The target is a bacterial NIPSNAP family containing protein.

Target sequence: MYQLRIYKVNPEKREAFHDRFKNHAMRIMQKYEFSMVAMWESFTEHDLEFIYILDWPDIETMKIQWEAFLADQEWIDIKKKMDLDIGEPVLQVTDRILNPIEYSPISTIQVP

Starting binder sequence: RDEIYERLLRLLDKYAPYAPEAARKAMDAVLLARAVGPEDLFEYVKEAARDFEARVGSMSGEQIKEFIEKILNKLQRMLSP

All structures and binding effects described here were predicted by computer, and none is an experimental finding.

The first candidate, S80T+P81R, changed the binder's C-terminal tail. S80 lay against the target's Y7 and made a backbone hydrogen bond to its K79. P81 nestled among the target's F21, M29, W66, F69 and W75, with a backbone hydrogen bond to R20. The predictions made this pair far inferior to the starting design, and the binder could no longer be placed reliably. A long, charged arginine probably suits that largely aromatic pocket poorly, though the threonine may share the blame.

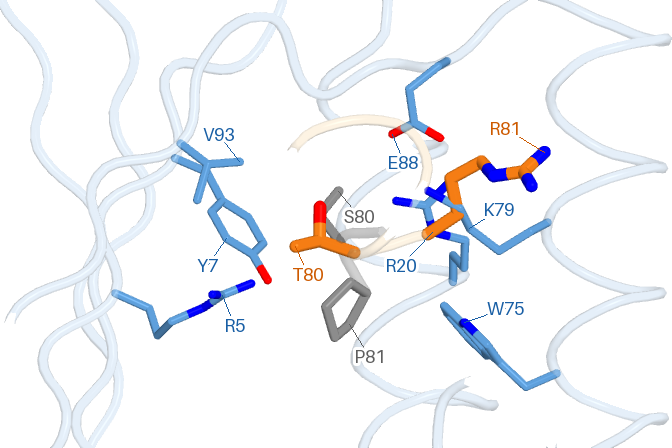
S80T+P81R laid onto the earlier pose near the target's Y7, R20, W75 and K79, with old side chains gray, new ones orange and target residues blue. Each close-up shows one of several predicted models, with close polar atoms joined by dashes; the text goes by what most predictions agree on, which may be fewer bonds.

N73F replaced an asparagine in the binder's fourth helix that hydrogen-bonded to the backbone of the target's L91. With this edit, the target was expected to find the binder a much looser partner. No dependable pose emerged. Phenylalanine cannot make that hydrogen bond, and its ring may also have crowded the target's strand.

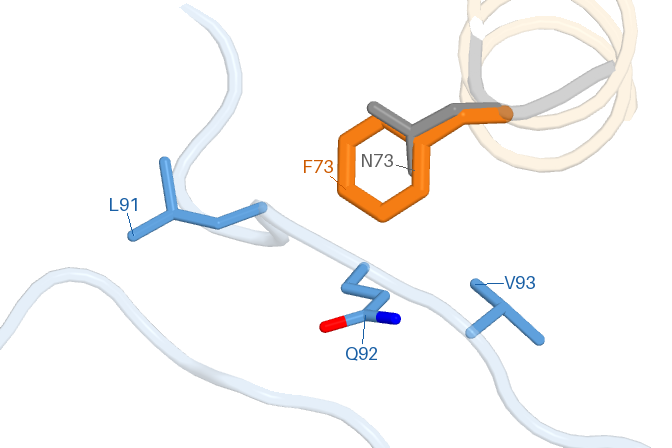
N73F laid onto the earlier pose beside the target's L91, Q92 and V93.

Q76G+R77Y altered the same helix. The binder's Q76 rested on the target's V93, while R77 leaned on L91, hydrogen-bonded to the backbone of V90 and used its own backbone to bond to the target's K79. In the presence of these edits, predicted binding appeared diminished, and the binder's position became uncertain. Glycine removes a side chain and tends to loosen a helix, and tyrosine is unlikely to reproduce arginine's bond to V90. Either could have mattered.

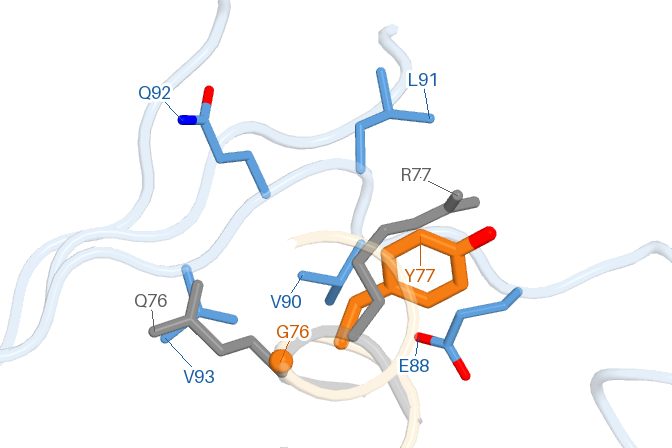
Q76G+R77Y near the target's V90, L91 and V93.

V36Y+R77M paired another replacement of that arginine with an edit in the binder's second helix, where V36 touched the target's L70 and A71. This variant was modelled as a much weaker binder than the starting design, with no trustworthy placement. Methionine keeps much of arginine's length but lacks its hydrogen-bonding tip, and tyrosine may be too large for the valine's spot. The two effects could not be separated.

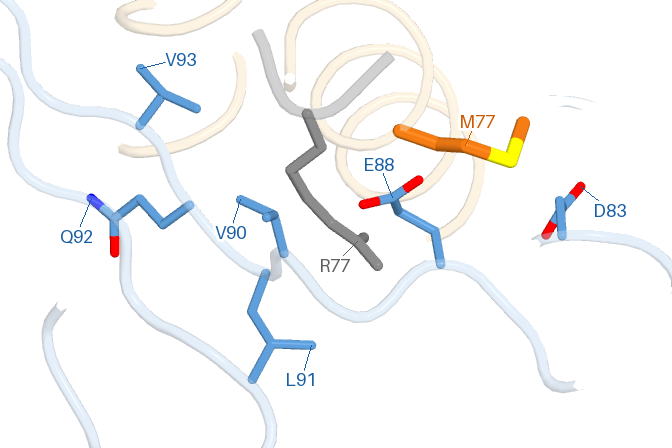
R77M near the target's E88, V90 and L91.

In A35G+P38S, the binder's A35 had sat against the target's E67, and P38, in the loop after the second helix, against the target's I76. Applied to the starting design, the pair was predicted to favor binding, and it became the best design so far. G35 and S38 only grazed those same partners, so added contact does not explain the gain. A more flexible helix end and loop may have let the binder settle better.

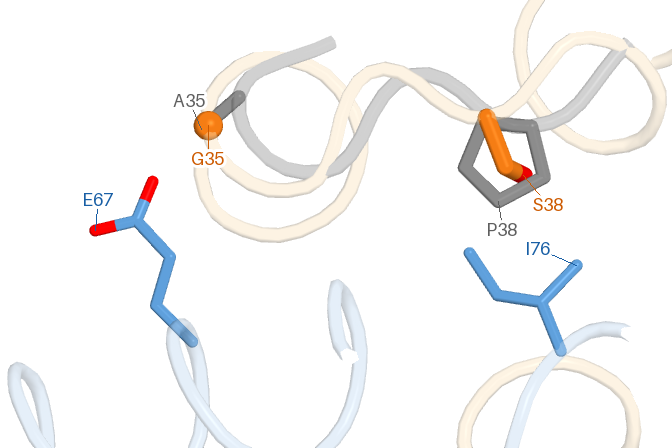
A35G+P38S with the target's E67 and I76.

L79Q changed a leucine in the binder's fourth helix that rested against the target's L70. In the computational screen, it was predicted to strengthen binding, and it was carried forward. The binder's Q79 still lay against L70, so the contacts offer no clear explanation. Perhaps the position is partly exposed, letting glutamine's methylene groups touch the leucine while its amide faces water.

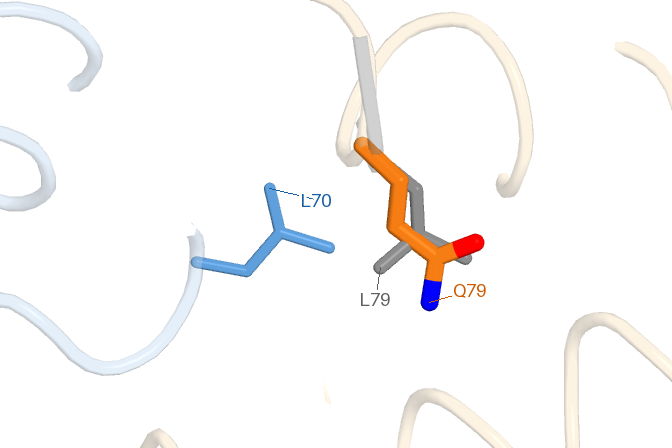
L79Q beside the target's L70.

L8I+L41Y edited the binder's first and third helices, at leucines that had no lasting contact with the target. In terms of predicted binding, the pair made the binder superior to the best design so far, and both edits were kept. I8 stayed out of the interface, while Y41 just brushed the target's L70. The larger ring may have extended the surface around L70, but so light a touch is thin evidence, and I8 could have helped through the binder's own fold.

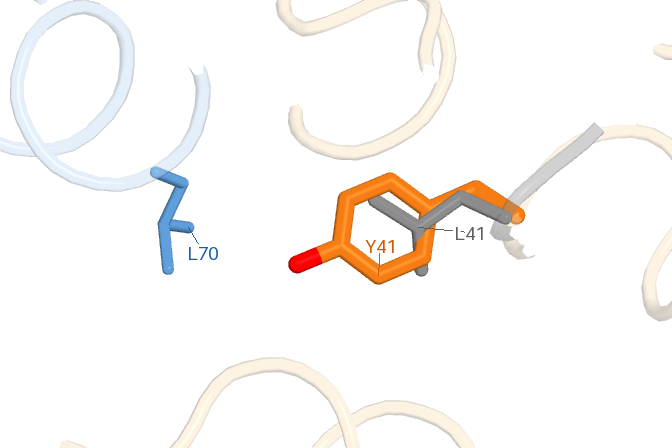
L41Y near the target's L70.

M27R+I71F changed residues in the binder's second and fourth helices, neither in steady contact with the target. With these edits, the target was expected to find the binder an essentially unchanged partner, so they were not kept. Neither new side chain engaged the target, which probably explains why the added charge and bulk mattered so little.

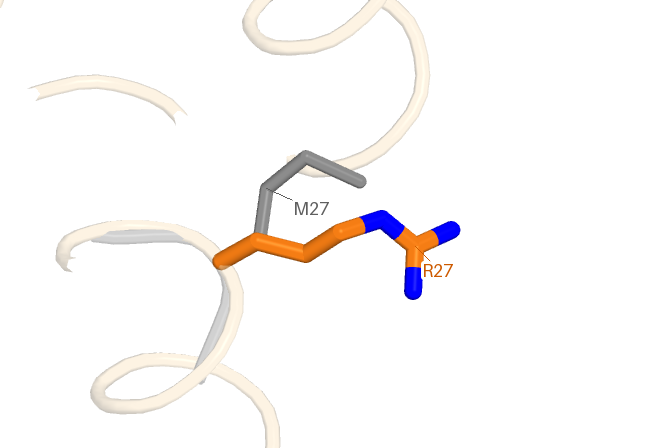
M27R, with no target residue close enough to be drawn.

Q76W+M78G returned to the end of the fourth helix, where the binder's Q76 met the target's V93 and M78 lightly touched the target's K79. With the pair present, predicted binding appeared greatly diminished. Yet W76 spread across the target's V93, T94 and D95, and G78 still skimmed K79. Touching more of the target was evidently not enough. Glycine may have destabilized the helix just before the tail, or tryptophan may have fitted awkwardly beside polar T94 and D95.

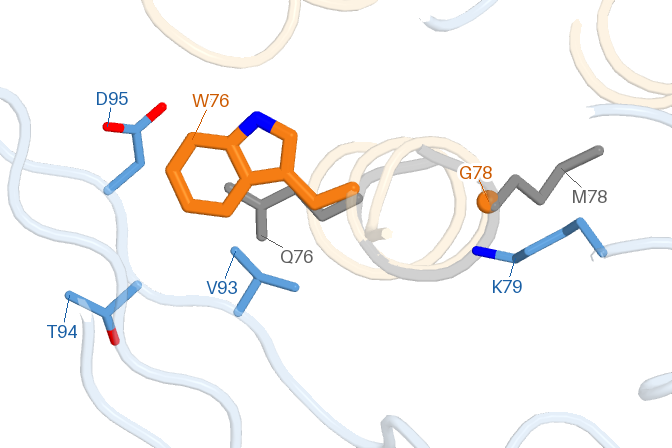
Q76W+M78G with the target's K79, V93, T94 and D95.

A49E put a negative charge in the binder's third helix, at an alanine outside the interface. The variant was computed to be about as effective a binder as the best design so far and was set aside. The glutamate found no stable partner on the target, presumably leaving the binding surface undisturbed.

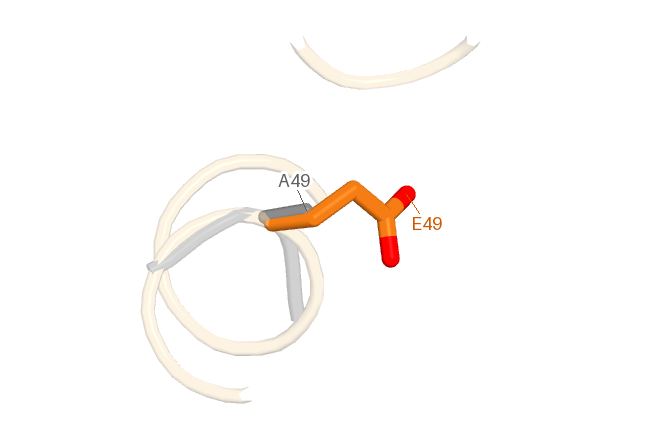
A49E, with no target residue near enough to show.

L32R+Q79N changed binder residues that both touched the target's L70, with L32 also lying against E67. Applied to the best design so far, the pair was predicted to disfavor binding strongly, and the binder's pose became unreliable. Arginine might seem a natural match for E67, but it also brings a charge next to hydrophobic L70. Asparagine is shorter than glutamine and less comfortable in a helix. Either change could have spoiled the fit around L70.

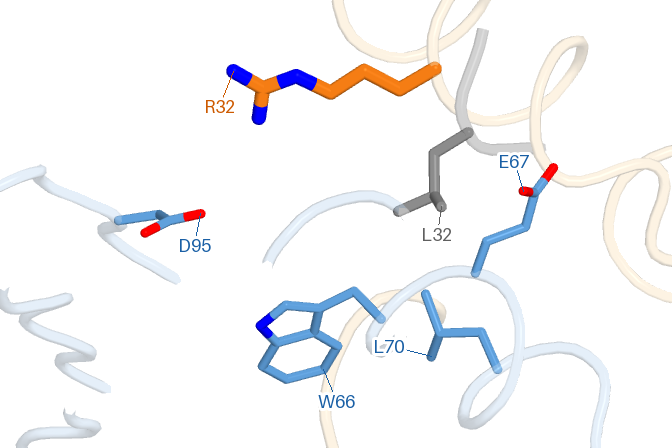
L32R near the target's W66, E67 and L70.

K14E+M27R reversed a charge in the binder's first helix and added one in the second, at residues with no regular target contact. The screen predicted that binding would stay about the same, and neither edit was adopted. Both new side chains remained clear of the interface, probably too distant for their charges to count.

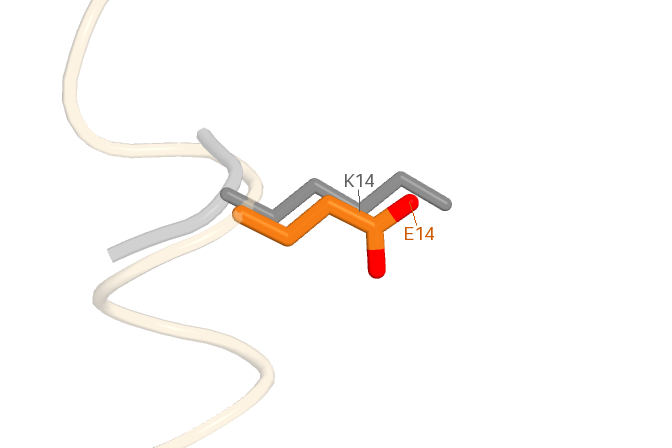
K14E, with no target residue within drawing range.

A26L+E69R enlarged a side chain in the binder's second helix and flipped a charge in the fourth. Neither original residue held a contact with the target. For predicted binding, the result was on par with the best design so far, which stayed in place. L26 and R69 gained no steady contacts, suggesting that even the interface helices have tolerant positions.

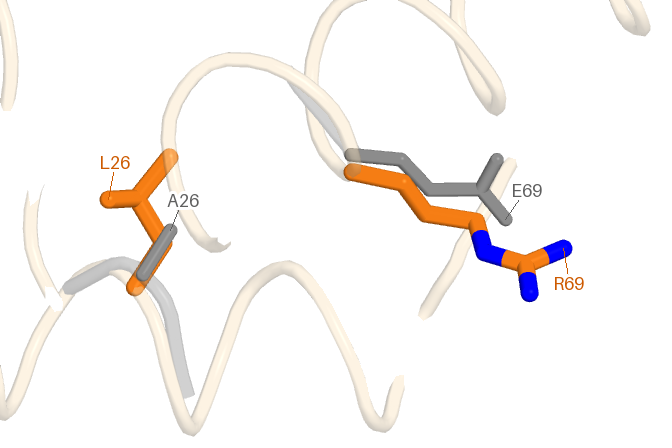
A26L+E69R, with no target residue close enough to appear.

A49E+G61P combined the earlier glutamate with a proline in the binder's fourth helix, again at positions outside the interface. The target was expected to find this binder neither much tighter nor much looser as a partner, and the pair was dropped. Neither new residue engaged the target. Proline often breaks helices, but position 61 lies near this helix's start, where it is usually easier to accommodate.

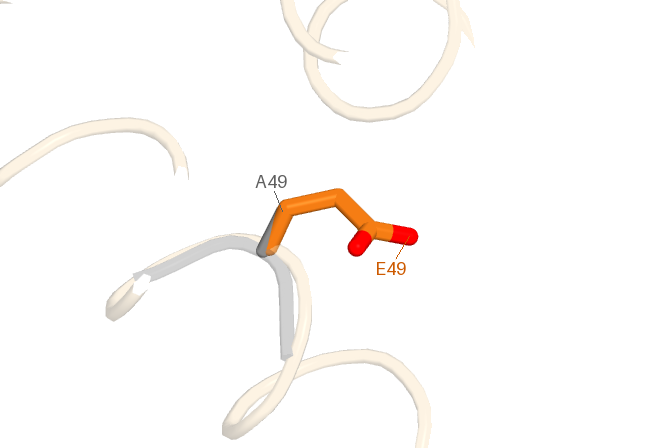
A49E, with no target residue in the close-up.

V36Y+M78G brought together edits previously tried with other partners. The binder's V36 now touched the target's E67, L70 and A71, while M78 grazed the target's K79. In their presence, modelled binding appeared sharply reduced, and no convincing pose was found. Every candidate carrying either edit had fared much worse, which is consistent with crowding at position 36 and a loosened helix at 78, although neither was tested alone.

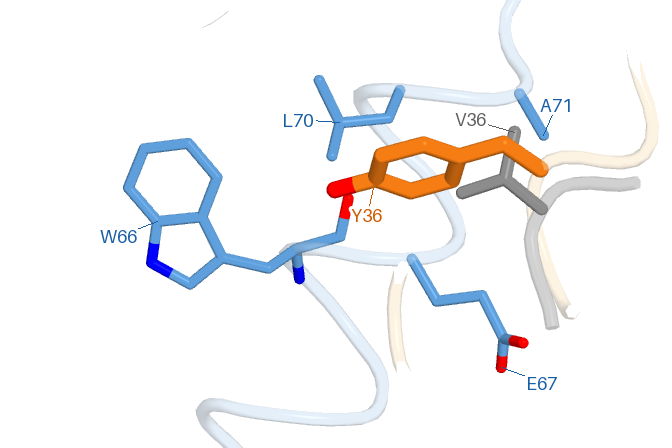
V36Y laid onto the earlier pose near the target's W66, E67, L70 and A71.

L32H+Y41W placed new rings near the target's L70. The binder's L32 had pressed against E67 and L70, and Y41 had only brushed L70. This variant was predicted to be a far weaker binder than the best design so far, and its position on the target was unresolved. Histidine, like arginine before it, is more polar than leucine, so position 32 may need a hydrophobic side chain. Tryptophan's bulk at position 41 is another possible cause.

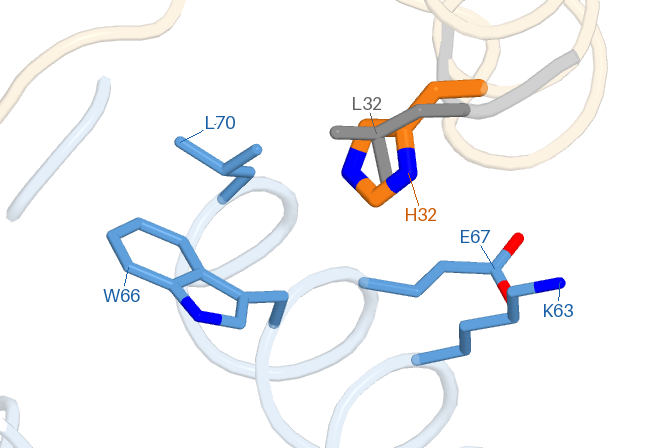
L32H near the target's K63, W66, E67 and L70.

M27R was also tried alone, replacing a binder methionine that made no persistent target contact. Applied to the best design so far, it was roughly neutral for predicted binding and was not kept. The arginine stayed out of the interface, as in both pairs that had included it, which suggests that this position has little say in binding.

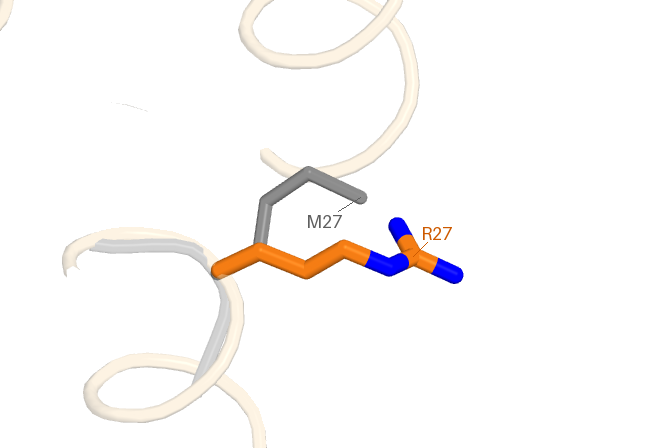
M27R, with no target residue near enough to be drawn.

The best design overall carried L8I+A35G+P38S+L41Y+L79Q. It was predicted to bind far better than the starting design, and its interface was modelled with confidence.

Final binder sequence: RDEIYERILRLLDKYAPYAPEAARKAMDAVLLARGVGSEDYFEYVKEAARDFEARVGSMSGEQIKEFIEKILNKLQRMQSP

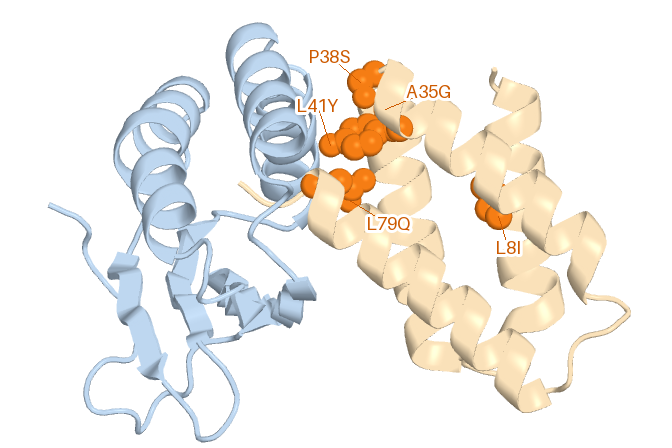
The whole final complex, with the target pale blue, the binder pale orange and the side chains that differ from the start as orange spheres.

For this target, the predictions favored a binder ending in S80 and P81, with the serine against the target's Y7 and V90 and the compact proline among its F21, M29, W66, F69 and W75. Along the target's V90 to V93 stretch, they favored polar side chains: the binder's N73 and R77 to hydrogen-bond to the backbone, and Q76 to rest on V93. Around the target's L70, they favored modest aliphatic residues at binder positions 32 and 36, and glutamine over leucine at 79. Glycine at 35 with serine at 38, and isoleucine at 8 with tyrosine at 41, were favored as pairs.

The clearest thing to avoid in the predictions was phenylalanine in place of the binder's N73. Arginine at 81, loss of R77, tyrosine at 36, arginine or histidine at 32, glycine at 76 or 78 and tryptophan at 76 also warrant caution, though each was seen only alongside another edit. The edits tried at binder positions 14, 26, 27, 49, 61, 69 and 71 made little predicted difference.